# A nanobody against bacterial ribosomal protein bS6

The surface this nanobody covered was mostly a face of β-strands on bS6, a protein of the bacterial small ribosomal subunit. It mixed acidic, basic and hydrophobic side chains, with a loop at one edge. Nothing was measured at the bench: all structures and effects on binding came from computational prediction.

Target sequence: MRRYETIYIANPNLDDEALKEVVAKFSDLIKKQKGSIIKIDEWGKRKMAYEVKRFDKGHYVLLDFCGLPEMVTELERNLKLDDRILKYSTVKIDEDVDPAELIVEEEKTEDSKENQVEEKQIESAEEA

Starting nanobody: QVQLVESGGGSVQAGGSLRLSCVASGDIFSIYSMGWFRQAPGKEREGVAALITFHDIPYYADSVKGRFTVSLDNAKNTVYLQMNSLKPEDTALYYCAAGLKRSPPDVNIALFDYWGQGTQVTVSA

The predicted pose of the binder on its target:
């Protein structure tokens, strides 16, 4: 499996519920394509370097995930077609990774920040 | 360990252009973001521009937006700052910075772990 990082920028005028739907759509798409989500970081509404579709701000979301190249093609196709998405970028971070090990590593990082749950399981990624 | 070396500073008349370069060496694959900061005499160091390197996602301070462009040449491990329409208030010592943590595109000084020694930019009226 290969590891990817996608940053996408969503319409700044989405309310919290609408943004939650956007985040859920693309995370579910990764899961349906047999990918594994390592972490989702919602970076919040931020100024963009330039206007896109007449907006100068957007909701920045980072997806850290593993999958096959075909899944990334489908993810980017859906990002491109969704009118709520202003911009996106995907990079390959690594090859031949074990998603279970990466999920455990992310959980350890979050646990040291939050002083909370330690889990060997995926469920401890509660700060999406 | 990361080392950063700036170059390309100099003197120019208002309205002119300069291009700064910052060459990164050492553990360059650990770098997540690159940034440019500046410090004028008697003032605090302020953020100018930043880039999430591999995504090529830039950020600009309001005072330079539309005039300055940050970019990366991966083959040369070099980040550039193209400065157009320069004003006397852009006069400062310009620093390159590198951050290792995965973070939003921003010029918050706390996001940057390594710093260059700076290159002087002087803009005359």
């Amino acid at each position: 499996m290969r590891r990817y990082e996608t940053i996408y920028i969503a319409n700044p005028n989405l309310d919290d519920e609408a943004l939650k739907e956007v985040v859920a759509k693309f995370s579910d798409l990764i899961k349906k394509q047999k990918g594994s989500i390592i972490k989702i970081d919602e970076w919040g509404k931020r100024k963009m370097a330039y206007e896109v579709k007449r907006f100068d701000k957007g909701h920045y979301v980072l997806l850290d995930f593993c999958g096959l190249p075909e899944m990334v093609t489908e993810l980017e196709r859906n990002l491109k077609l969704d009118d709520r998405i202003l911009k996106y970028s995907t990079v390959k971070i690594d090859e031949d990774v074990d998603p279970a090990e990466l999920i455990v590593e992310e959980e350890k990082t979050e646990d040291s920040k939050e002083n909370q749950v330690e889990e060997k399981q995926i469920e401890s990624a509660e700060e999406a | 360990q990361v080392q950063l070396v700036e170059s390309g500073g100099g003197s120019v008349q208002a309205g002119g252009s300069l291009r700064l370069s910052c060459v990164a060496s050492g553990d360059i694959f650990s770098i997540y973001s690159m940034g440019w900061f500046r410090q004028a005499p008697g003032k605090e160091r302020e953020g100018v521009a930043a880039l999430i390197t591999f995504h090529d996602i830039p950020y600009y301070a309001d005072s330079v937006k539309g005039r300055f462009t940050v970019s990366l040449d991966n083959a040369k491990n070099t980040v550039y700052l193209q400065m157009n329409s320069l004003k006397p208030e852009d006069t400062a010592l310009y620093y390159c910075a590198a951050g290792l943590k995965r973070s939003p595109p921003d010029v918050n000084i706390a996001l940057f772990d390594y710093w260059g020694q700076g290159t002087q930019v002087t803009v005359s009226a």

Residues are numbered sequentially along each chain, without an antibody numbering scheme. In the starting model, the binder's CDR1 reached target E5, and its CDR2 lay across target E5, I7, W43 and S89 to V91. CDR3 covered target W43, R46 and Y60 and set binder R102 among acidic side chains, while the framework met target K47 to A49.

Each candidate carried one change to the binder and was compared with the incumbent, the best design up to that point.

## H55N

H55N greatly reduced predicted binding. In CDR2, the histidine had hydrogen-bonded to target E5 and S89 while resting against I7, T90 and V91. Asparagine can also form hydrogen bonds, but it is shorter and lacks a ring. The candidate could not be placed reliably on the target, which suggested that polarity alone was insufficient here.

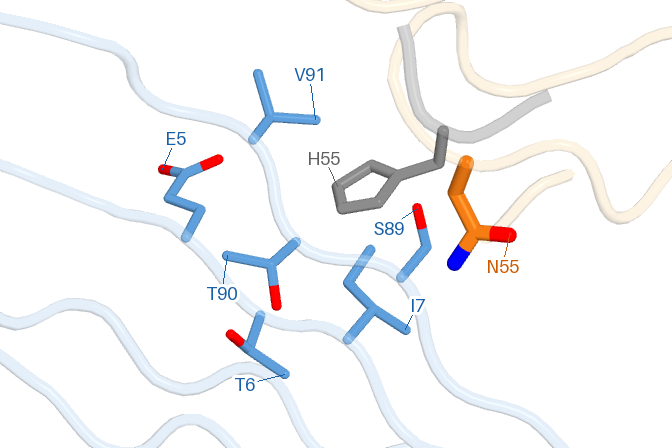
H55N near target E5, I7, S89 and V91, with the old side chain in gray, the new one in orange and target residues in blue. Each close-up shows one of several predicted models, with close polar atoms joined by dashes; the text goes by what most predictions agree on, which may be fewer bonds.

## I57T

I57T was predicted to diminish binding sharply. This CDR2 isoleucine had made a hydrophobic contact with target I7, whereas threonine only grazed target Y60. Threonine keeps the branched shape but is smaller and carries a hydroxyl, probably a poor match for a nonpolar partner.

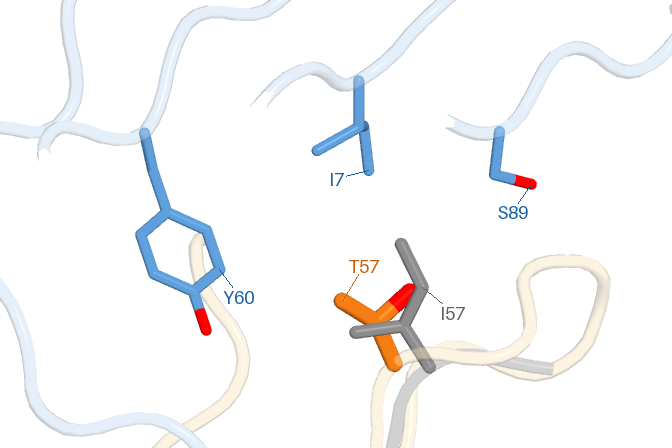
I57T with target I7, Y60 and S89.

## P104L

With P104L in CDR3, predicted binding was reduced. Leucine lay against target W43 and R46, just as proline had. The losses came elsewhere: binder P105 left target W43, K65 left target A49, and R102 no longer nestled against target D64. Proline restricts the backbone, so it may have held the loop in a shape that suited the wider interface.

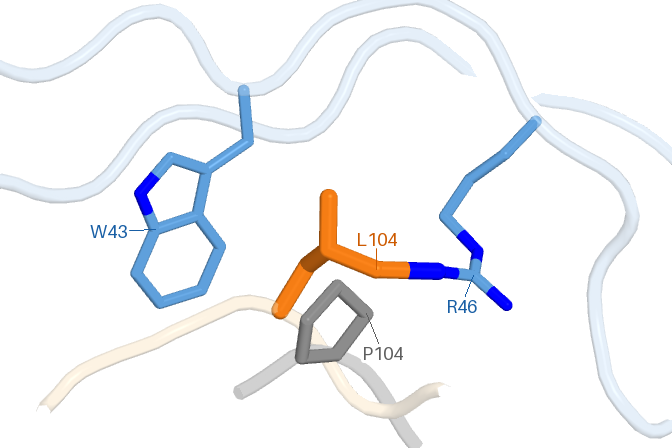
P104L beside target W43 and R46.

## Y32G

Predicted binding fell steeply with Y32G. The CDR1 tyrosine had leaned on target E5 and hydrogen-bonded to it, and glycine made no lasting contact. The nanobody shifted, gaining a backbone hydrogen bond between its D56 and target K87, among other contacts, while its K65 came away from target M48 and A49. The tyrosine appeared to help set the binder's position.

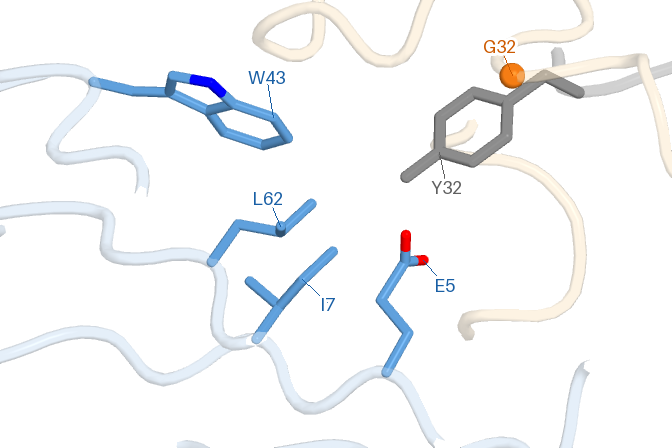
Y32G with target E5, I7, W43 and L62.

## F54Y

F54Y left predicted binding essentially unchanged. In CDR2, phenylalanine had only brushed target V91, and tyrosine sat more fully against it. The added hydroxyl found no hydrogen-bonding partner on the target, and the closer contact brought no evident benefit.

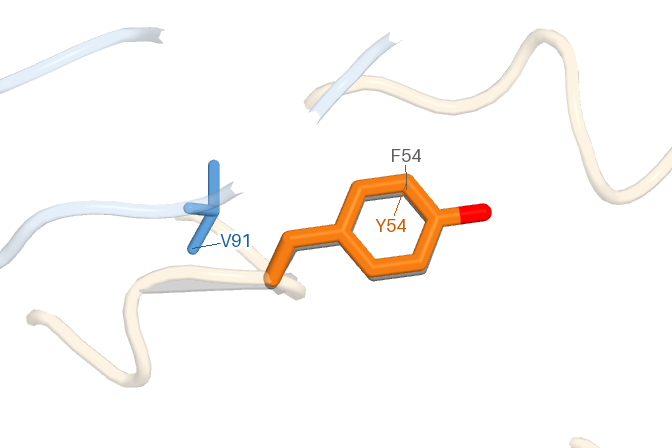
F54Y next to target V91.

## H55Y

H55Y was predicted to diminish binding severely. As with asparagine, no reliable bound arrangement emerged. Tyrosine offers both a ring and a polar group, but it is larger than histidine and holds that group farther out. It probably could not reproduce the hydrogen bonds to target E5 and S89 in the space available.

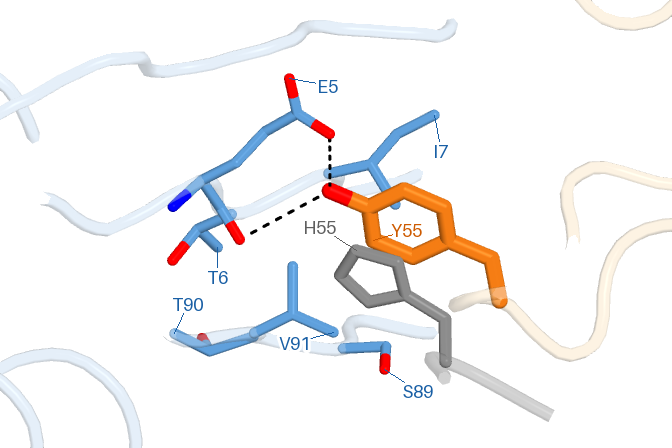
H55Y among target E5, I7, S89, T90 and V91.

## Y32N

Y32N brought a large reduction in predicted binding. Asparagine did not keep tyrosine's hydrogen bond to target E5, or any other persistent contact. Binder D56 again bonded to target K87, and R102 lost its close fit against target D64. Taken with glycine, this suggested that the position needed tyrosine's reach and bulk.

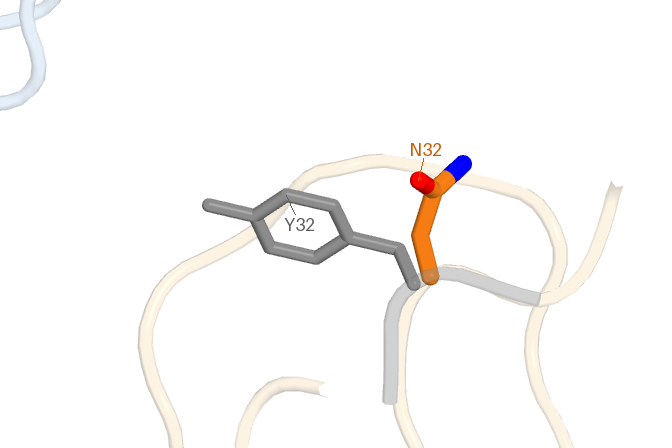
Y32N, with the old binder overlaid on the new pose and no target residue near enough to draw.

## I52L

Predicted binding was improved by I52L. The CDR2 isoleucine had rested on target W43, whereas leucine only skimmed target I7, so the contacts did not explain the gain. Leucine is equally hydrophobic but branches farther from the backbone, and may have fitted the loop more comfortably. This candidate became the incumbent.

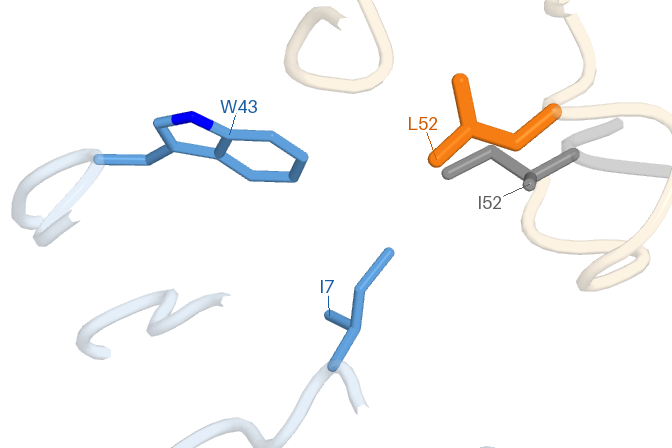
I52L with target I7 and W43.

## F54R

F54R, added to I52L, was predicted to boost binding. Arginine settled against target V91, which phenylalanine had hardly reached, and binder R102 gained a contact with target W43. Tyrosine had also met V91 without benefit, so that contact alone was an unlikely cause. A positive charge may have suited the acidic surroundings, although R54 formed no salt bridge here. The incumbent now carried I52L/F54R.

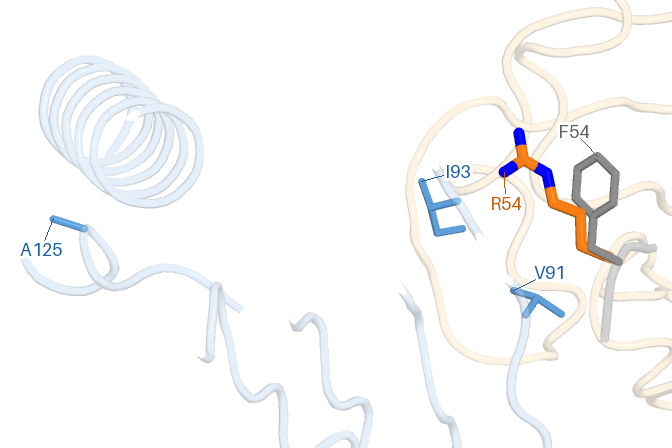
F54R near target V91 and I93.

## P105M

With P105M, predicted binding dropped markedly. In the incumbent, this CDR3 proline lay against target Y60, but methionine made only glancing contact with target R46. Binder L52 picked up target W43, while R102 lost its salt bridge to target D41, R54 left V91 and Y59 left K47. A flexible chain seemed a poor substitute for a rigid ring against an aromatic side chain.

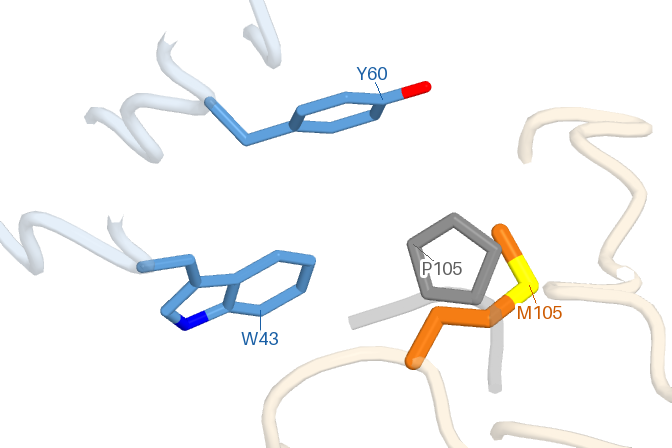
P105M with target W43 and Y60.

## L52K

L52K heavily reduced predicted binding. Leucine's light touch on target I7 disappeared, and lysine found no stable partner. Target W43 gained a contact with binder P105 and lost one with R102. Since both isoleucine and leucine had fared far better, the likely cost was putting a charge into a hydrophobic site.

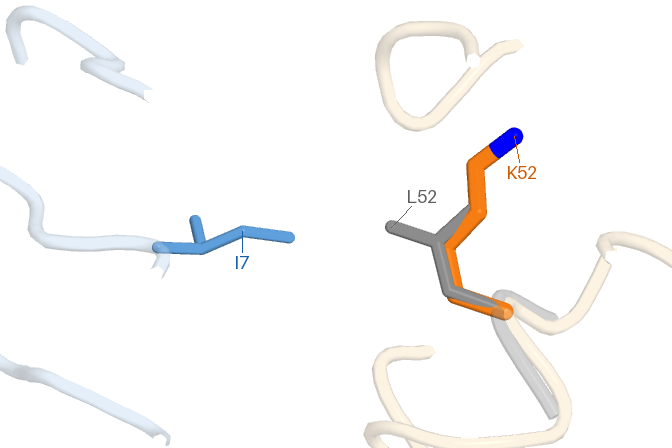
L52K near target I7.

## I109P

Predicted binding was about the same with I109P. Neither residue at this CDR3 position engaged the target consistently, which may explain the tolerance. Binder H55 gained a hydrogen bond to the backbone of target S89, and R102 lost contact with target W43. The change was not kept.

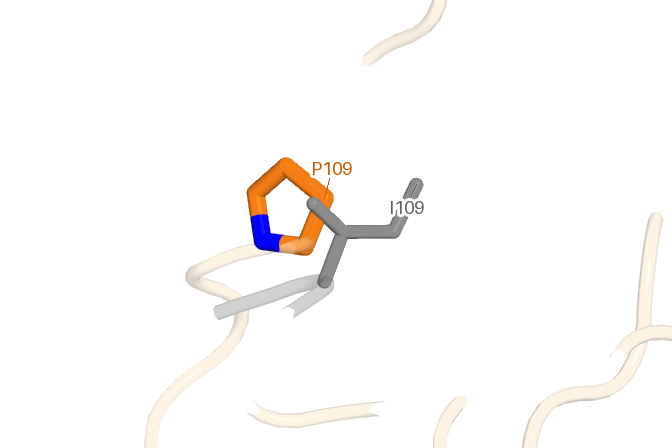
I109P, with no target residue close enough to be shown.

## I57V

I57V was predicted to diminish binding. Like threonine, valine gave up target I7 and only just reached target Y60. Binder Y59 and R102 also lost their contacts with target K47 and W43, respectively. Valine is nonpolar but one carbon shorter than isoleucine, so length apparently mattered. Threonine's larger penalty, though on an earlier incumbent, hinted that polarity added a further cost.

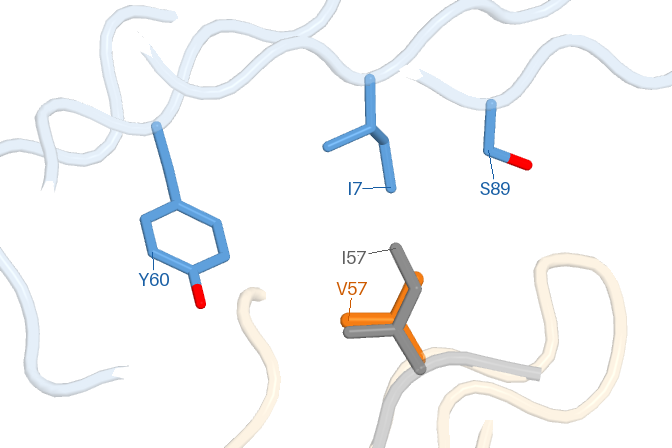
I57V with target I7, Y60 and S89.

## P105T

P105T reduced predicted binding by a wide margin. Threonine lost proline's contact with target Y60 and made no durable replacement, while target W43 exchanged binder R102 for Y32. A small polar residue had now fared as poorly as a long nonpolar one, pointing to proline's ring and backbone constraint as the useful features.

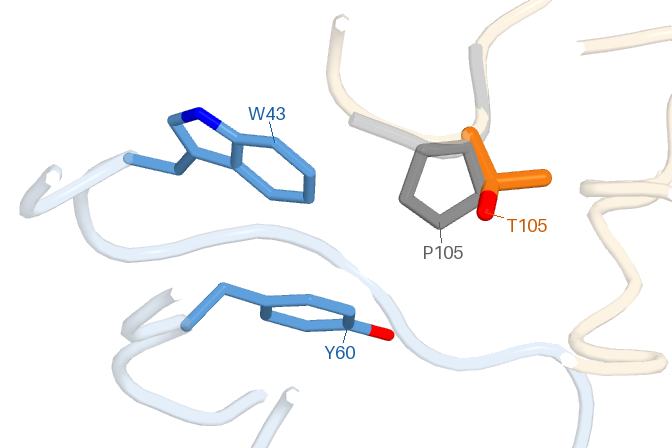
P105T alongside target W43 and Y60.

## I28T

I28T made no appreciable difference to predicted binding, and the incumbent stayed. This CDR1 position had no sustained contact with the target before or after. Binder R102 again lost target W43, as in the similarly neutral I109P, so that contact was probably not decisive.

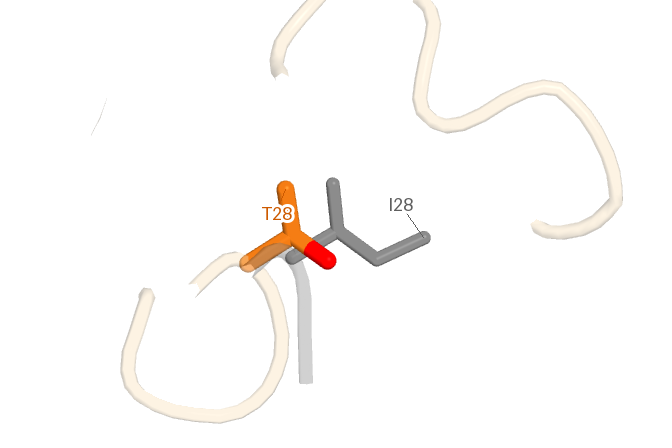
I28T, with no target residue within drawing distance.

## H55G

Predicted binding was greatly reduced by H55G. Glycine lost histidine's hydrogen bonds and its contact with target I7, keeping only faint contact with S89 and V91. Binder R54 formed a salt bridge with target E5 and L52 met W43, but these did not compensate. Binder Y32, Y59 and R102 also lost contacts. Histidine seemed to provide a combination of size and hydrogen-bond geometry that none of its replacements matched.

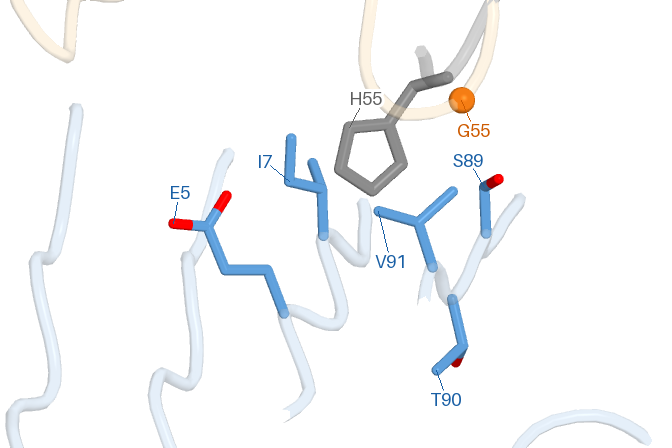
H55G with target E5, I7, S89, T90 and V91.

## The final design

The best design overall carried I52L/F54R. Its predicted binding was much improved over the start, and its interface was modelled with confidence.

Final nanobody: QVQLVESGGGSVQAGGSLRLSCVASGDIFSIYSMGWFRQAPGKEREGVAALLTRHDIPYYADSVKGRFTVSLDNAKNTVYLQMNSLKPEDTALYYCAAGLKRSPPDVNIALFDYWGQGTQVTVSA

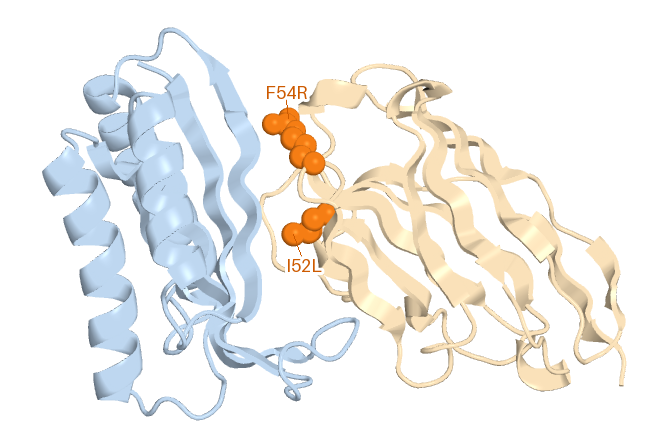
The final complex, with the target in pale blue, the binder in pale orange and the side chains changed by I52L/F54R as orange spheres.

## What this target wants from a binder

The predictions favored precise contacts around target E5 and I7: binder Y32 hydrogen-bonding to E5, H55 linking E5 with S89, and a full-length isoleucine at 57 against I7. In CDR3 they favored prolines at 104 and 105, facing target W43, R46 and Y60. Binder position 52 did best with hydrophobic leucine, and position 54, beside target V91, did better with arginine than with either aromatic residue.

The final model also paired complementary charges: binder R102 with target E5, D41, D64 and E106, binder D62 with target K47, and binder D106 with target R46. These binder residues were never varied, so their importance remained untested.

The predictions argued against replacing H55 or either proline, shortening the side chains at 32 or 57, and placing lysine at 52. Positions 28 and 109 each tolerated a change but gained nothing from it.